Biochemist: The target is 7,8-dihydroneopterin aldolase from Bacteroidota: MGIIKLKNIRTYSYHGCLIEEGKIGSDYSVDLEVKTDLRKSALSDQLEDTVDYVLLNRIVEEEMAIRSQLLEHVAHRIIKRIFDEVASISRITLAVSKLNPPIGGDVEAVTIEMEEYRN

The starting design is a 67-residue minibinder: MTQELLVKLVRQLLRLAKLGGKGPKTPSRSNRKEILKDFEEKEKRMKLSKKNRREVRSMLKETRKIL

Predicted complex (target, then binder):
Amino acid sequence: MGIIKLKNIRTYSYHGCLIEEGKIGSDYSVDLEVKTDLRKSALSDQLEDTVDYVLLNRIVEEEMAIRSQLLEHVAHRIIKRIFDEVASISRITLAVSKLNPPIGGDVEAVTIEMEEYRN
Amino acid sequence: MTQELLVKLVRQLLRLAKLGGKGPKTPSRSNRKEILKDFEEKEKRMKLSKKNRREVRSMLKETRKIL
């Protein structure tokens, strides 16, 4: 078994409950970790035997471009789509961070982290 | 909308203005100007503390100078 990580995937997205959030947008950072068996591709050195991390990045970017009210909702959409499109992945850990969020106080980021196993 | 949220949202608009709207998904210059006008009207209508009104006005003035 092994782990593939995509760190600090930066998007500009419009998530949030406020009308103004949908107009102004925010900077986001997404950290993605997937558990998969890397032994076959490690032995074969063949692209078709591994997880296409370009596809993983594209899924994150596409789902983040679709506005949601809740960060856990877009996180759920990303996780579901990765499981549906990449059969070899057994576990996903995903963190979605809204940077400089419009909440009370001086808060650097709000992060929603979800961990899901394939069912 | 609360005055605290208005302060935060105006701060985000100023941050965006200073960065020149970098990246393909940021609001257009036209949209940024429209948002600025909306926030200027909100600052005039809303009941704000003296501190928050001053801060919001300062950020809006700086944003207008940039945009």

Where do they meet?

Structural biologist: The binder's helix 1 lies along the target's N100 to G105 loop, and both it and helix 2 touch target E20 and I24, on a helix. A binder loop covers target Y12 and Y14. All structures and binding effects here are computed and would need confirming by experiment.

Biochemist: Each step is compared with the best design so far, the reference. What do R15→L and K25→Y do together?

Structural biologist: They are disfavored by the calculation. R15 in helix 1 rests against target N100, and the backbone of loop residue K25 hydrogen-bonds to target Y14. The variant loses both positive charges and cannot be placed reliably, so neither replacement can be singled out.

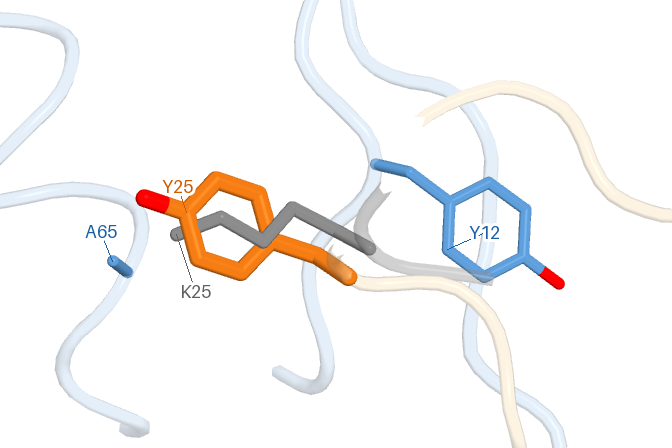
K25→Y near target Y12 and A65, with the old side chain gray, the new one orange and target residues blue. Throughout, dashed lines are the polar contacts of just the one model drawn; the text goes by what most predictions agree on, which may be fewer bonds.

Biochemist: What about L9→I in helix 1?

Structural biologist: The predicted effect is negative. L9 fits against target E20 and P102. Isoleucine is similarly hydrophobic but branches nearer the backbone, so shape may matter, although the variant's placement is too uncertain to show how.

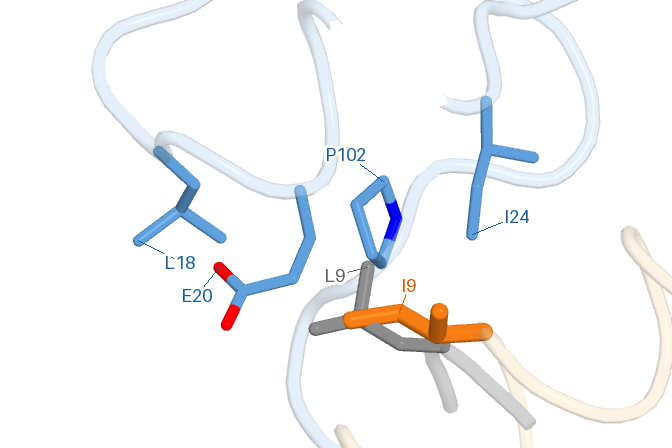
L9→I with target L18, E20, I24 and P102.

Biochemist: And F39→Y in helix 2?

Structural biologist: That is expected to enhance affinity greatly, and it becomes the reference. Phenylalanine touches target E20 and I24, while tyrosine keeps only I24. Binder L5 gains target L18, and L9 loses target P102. The hydroxyl may suit the polar surroundings while the ring covers I24, but the contacts do not explain so large a gain.

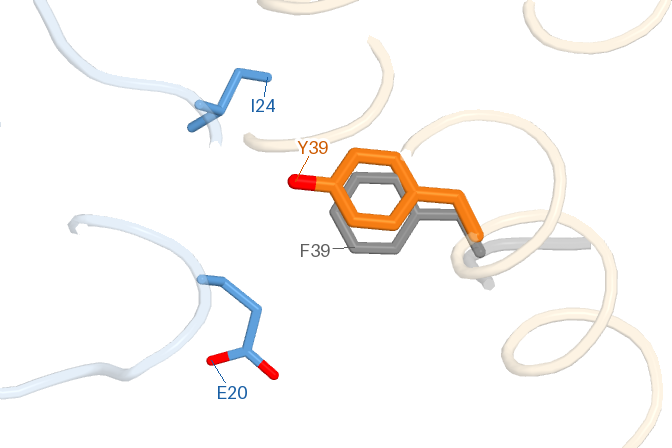
F39→Y beside target E20 and I24.

Biochemist: How does Q12→K in helix 1 fare?

Structural biologist: The calculation disfavors it. In the reference, Q12 hydrogen-bonds to target Y12 and touches I24. Lysine keeps I24 but bonds to the target's N100 backbone instead. Binder L13 gains target I24, Y39 loses it, and K42 loses its salt bridge to target E20. The new bond apparently cannot repay those losses.

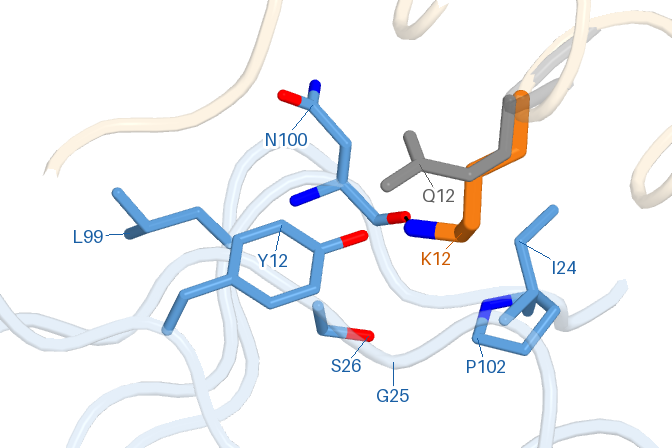
Q12→K among target Y12, I24 and N100.

Biochemist: What happens with K8→E and L9→K, both in helix 1?

Structural biologist: Affinity is expected to fall sharply. K8 lies against target P102 and hydrogen-bonds to the G105 backbone, while L9 touches target E20. No dependable arrangement emerges for the variant. Glutamate cannot donate lysine's hydrogen bond, but this step does not separate the replacements.

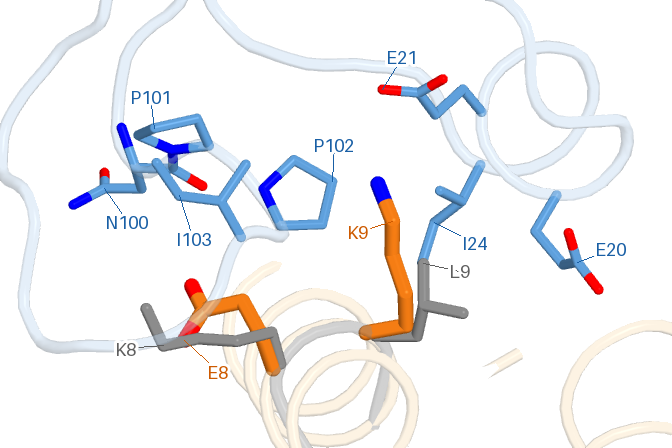
K8→E and L9→K laid onto the earlier design's pose, near target E20, I24 and P102.

Biochemist: And Y39→Q?

Structural biologist: It is strongly disfavored by the calculation. Y39 leans on target I24, whereas the glutamine variant has no clear placement. I infer that a polar group cannot do this job without the ring.

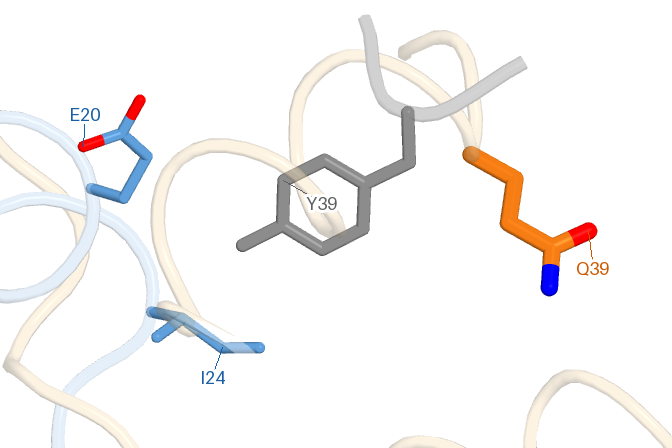
Y39→Q laid onto the earlier design's pose, beside target E20 and I24.

Biochemist: What does I35→Y do in helix 2?

Structural biologist: Its predicted effect is negative. Tyrosine retains isoleucine's contacts with target K23 and I24 and adds a hydrogen bond to that lysine's backbone. However, binder K42 loses its salt bridge to target E20, perhaps because the larger ring shifts helix 2.

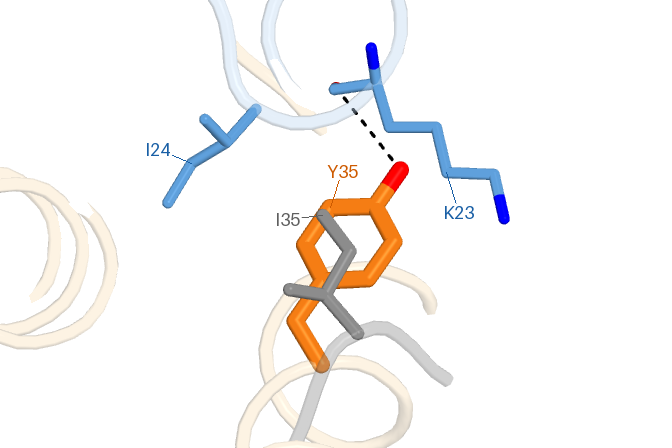
I35→Y against target K23 and I24.

Biochemist: What about K8→F?

Structural biologist: This is expected to reduce affinity. The ring touches target P101 and P102 but cannot make lysine's hydrogen bond to target G105. Binder Q12 gains a bond to the target's G25 backbone, yet L5, I35 and K42 lose target P102, K23 and E20, respectively. Extra proline contact seems a poor exchange.

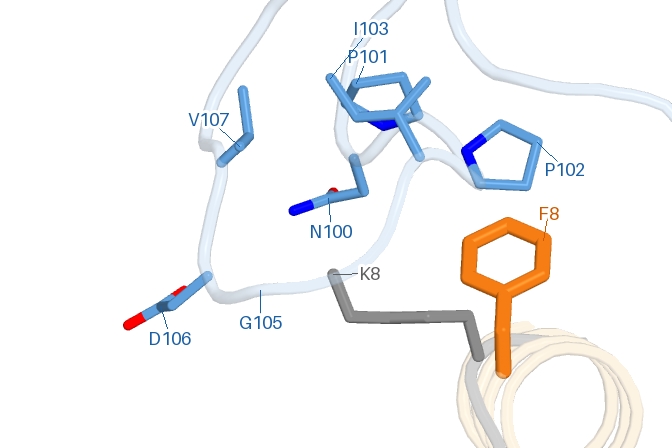
K8→F beside target P101, P102 and G105.

Biochemist: And K8→F combined with Y39→M?

Structural biologist: The predicted effect is strongly negative. The pair removes lysine's link to target G105 and the ring on target I24, and the binding geometry becomes uncertain. Since K8→F alone costs less, flexible methionine probably substitutes poorly for tyrosine.

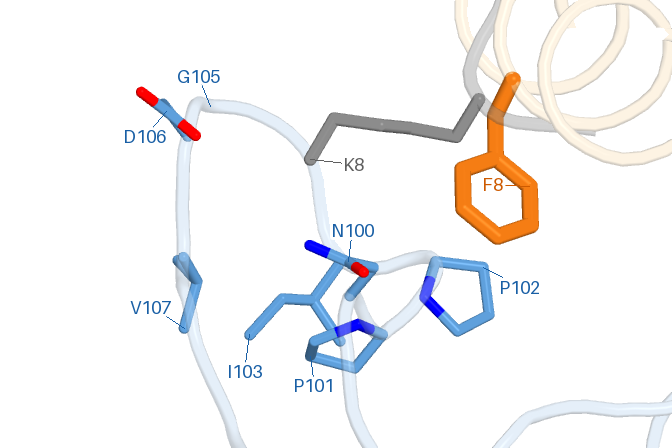
K8→F from the paired replacement, near target P101, P102 and G105.

Biochemist: How does K8→I compare with the reference?

Structural biologist: It is disfavored by the calculation. Isoleucine touches target P102 and G104 but gives up the G105 hydrogen bond. Binder L13 gains target I24, while L5, Q12 and Y39 lose target P102, Y12 and I24, respectively. Both hydrophobic replacements suggest that lysine's amino group matters.

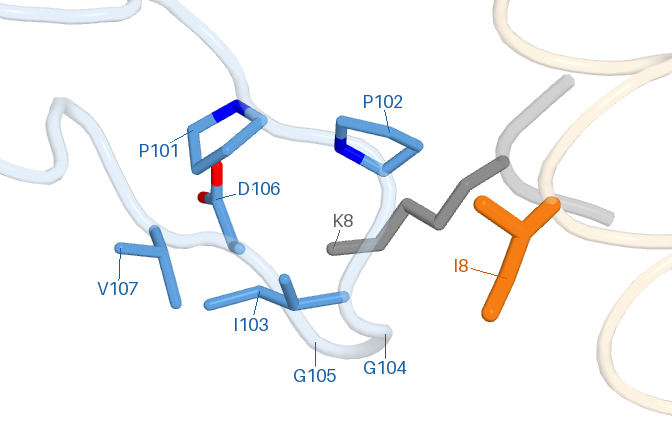
K8→I beside target P102, G104 and G105.

Biochemist: What comes of T26→G in the binder's loop?

Structural biologist: Predicted affinity is essentially unchanged, so the reference stays. Threonine's contact with target Y12 goes, and the backbone hydrogen bond to target Y14 passes from binder K25 to G26. K25 gains a salt bridge to target D27, while P27 loses target Y12 and K42 its bridge to target E20. These changes may roughly cancel.

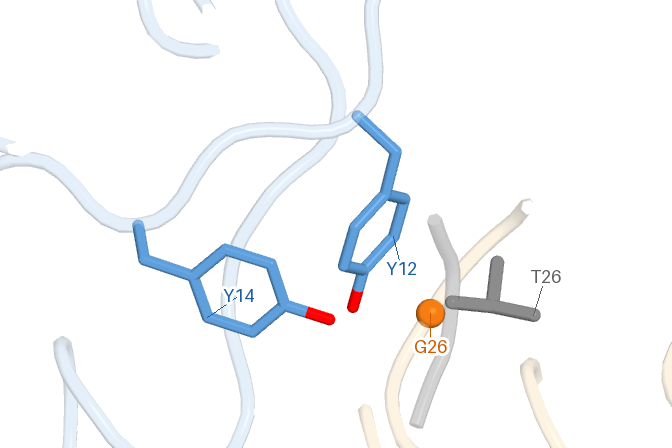
T26→G with target Y12 and Y14.

Biochemist: What does L9→K do alone?

Structural biologist: The calculation strongly disfavors it. Leucine touches target E20, so a positive charge might seem attractive, yet no reliable complex results. Given the isoleucine result, the position seems to need leucine's shape as well as its nonpolar surface. This replacement could also account for the earlier loss alongside K8→E.

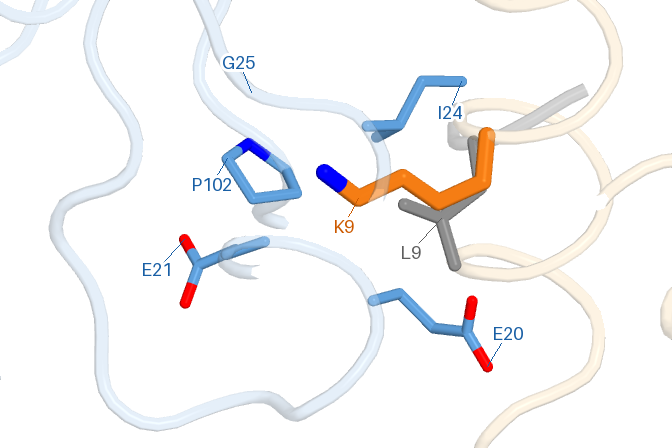
L9→K among target E20, E21, I24 and P102.

Biochemist: And E4→R together with L9→K?

Structural biologist: They are expected to reduce affinity greatly. E4 in helix 1 sits against target G104 and L9 against target E20, but the new side chains cannot be located with confidence. Arginine does not rescue L9→K, and its own effect is unknown.

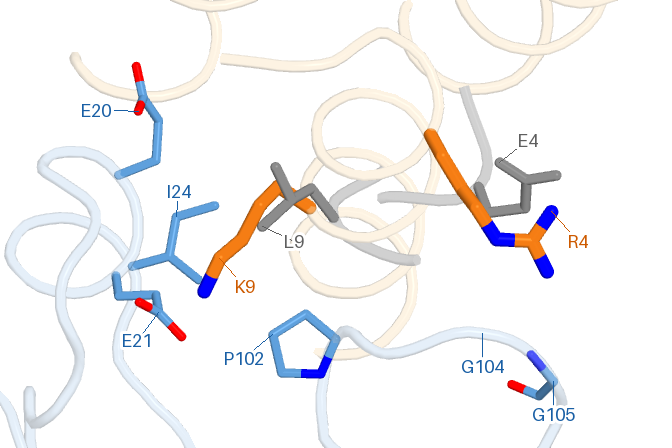
L9→K and E4→R near target E20, P102 and G104.

Biochemist: What about G23→K in the binder's loop?

Structural biologist: It is favored by the calculation and joins Y39 in the reference. Glycine has no lasting target contact, whereas lysine forms a salt bridge with target D27. It also approaches the positively charged target R10, but the attraction apparently outweighs that repulsion.

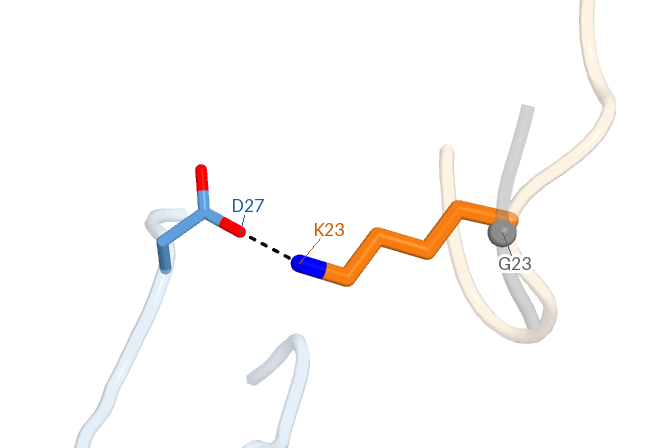
Binder G23→K beside target D27.

Biochemist: How do E4→N and P27→S fare together?

Structural biologist: Their predicted effect is strongly negative. E4 touches target G104, and loop residue P27 nestles among target Y12, Y14 and I24. The variant's position is unresolved. Losing proline's rigid, nonpolar ring is a plausible cause, though neither replacement is isolated.

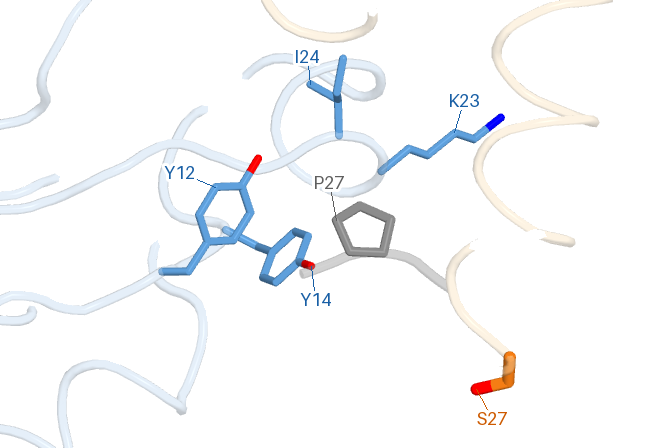
P27→S laid onto the earlier design's pose, with target Y12, Y14, K23 and I24.

Biochemist: And Y39→V?

Structural biologist: A large reduction in affinity is expected. Tyrosine reaches target I24, but valine makes no persistent contact. Helix 1 adjusts too: Q12 trades its bond to target Y12 for one to the G25 backbone, K8 touches target I103 instead of hydrogen-bonding to it, L5 loses target L18, and L9 regains target P102. Valine is probably too short to replace the ring.

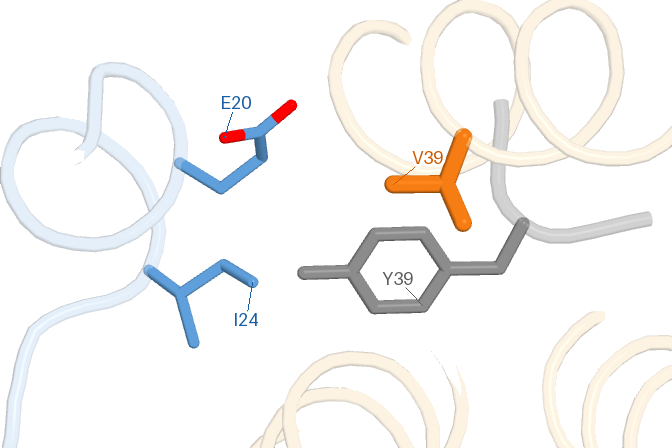
Y39→V near target E20 and I24.

Biochemist: What happens with Q12→F and R15→K?

Structural biologist: The pair is heavily disfavored by the calculation. Q12 bonds to target Y12 and touches I24, while R15 meets target N100. Phenylalanine adds bulk and cannot make that bond, but without a trustworthy placement or separate variants, the cause stays open.

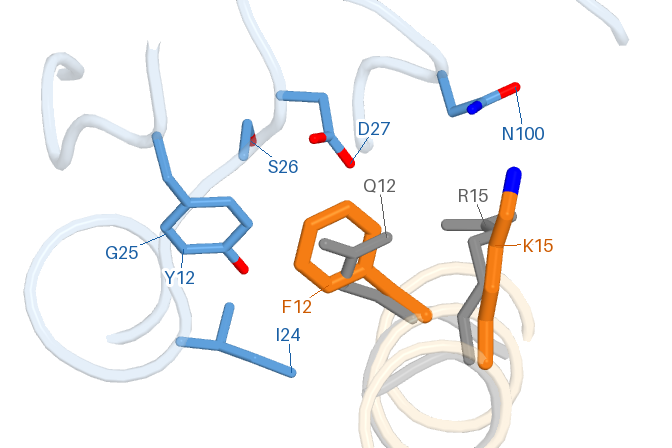
Q12→F and R15→K laid onto the earlier design's pose, near target Y12, I24 and N100.

Biochemist: What about L5→Q in helix 1 with P24→K in the loop?

Structural biologist: The predicted effect is positive, and both enter the reference. L5 rests on target L18 and P102, which glutamine only grazes. Binder position 24 just brushes target Y12 before and after. Binder L9 regains target P102 and K42 settles against target E20, although D38 also brings a like charge near E20. The binder may seat better overall, but neither replacement can take the credit alone.

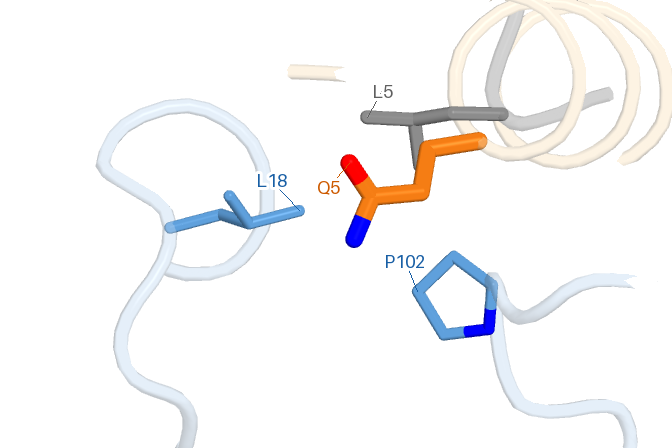
L5→Q beside target L18 and P102.

Biochemist: And L16→F in helix 1?

Structural biologist: It is expected to reduce affinity sharply. Leucine spans target Y12 and I24, while phenylalanine keeps only Y12. Binder Q12 gains a hydrogen bond to the target's G25 backbone, but the flat ring presumably fits this space less well.

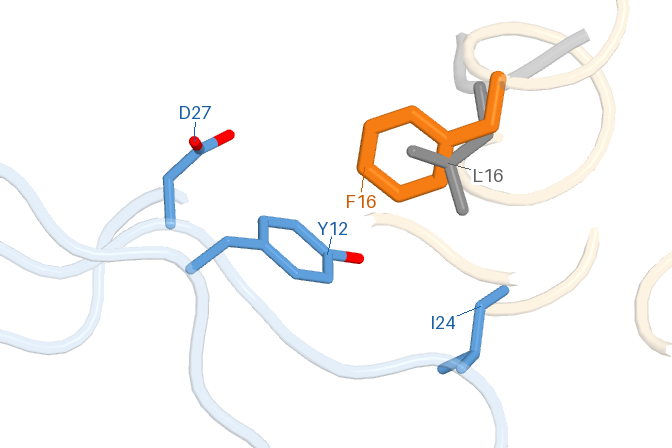
L16→F with target Y12, I24 and D27.

Biochemist: Which design comes out best overall?

Structural biologist: The one carrying L5→Q, G23→K, P24→K and F39→Y. It is strongly favored over the start by the calculation, and its interface is predicted with confidence. Its sequence is: MTQEQLVKLVRQLLRLAKLGGKKKKTPSRSNRKEILKDYEEKEKRMKLSKKNRREVRSMLKETRKIL

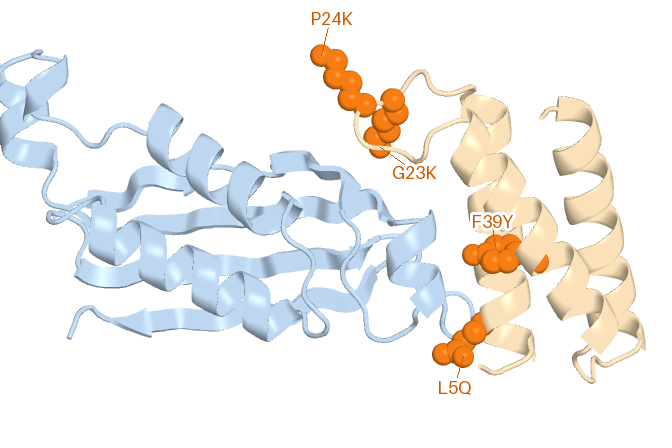
The final complex, with the target pale blue, the binder pale orange and side chains that differ from the start as orange spheres.

Biochemist: So what does this target want from a binder?

Structural biologist: The predictions favor a close fit around target I24, supplied by binder Q12, L16, P27, I35 and Y39, with Q12 also hydrogen-bonding to target Y12. Tyrosine is preferred at 39, even over phenylalanine, and leucine at 9 and 16. Lysines suit the polar contacts: binder K8 for the target's I103 and G105 backbone, binder K23 for target D27, and K42 for target E20. Binder Q5 and K24 are favored as a pair, and position 26 tolerates glycine.

On the binder, the predictions argue against hydrophobic replacements at 8, isoleucine or lysine at 9, lysine at 12, aromatic bulk at 16 or 35, and losing the ring at 39. They also caution that a new hydrogen bond may not help when contacts elsewhere are lost.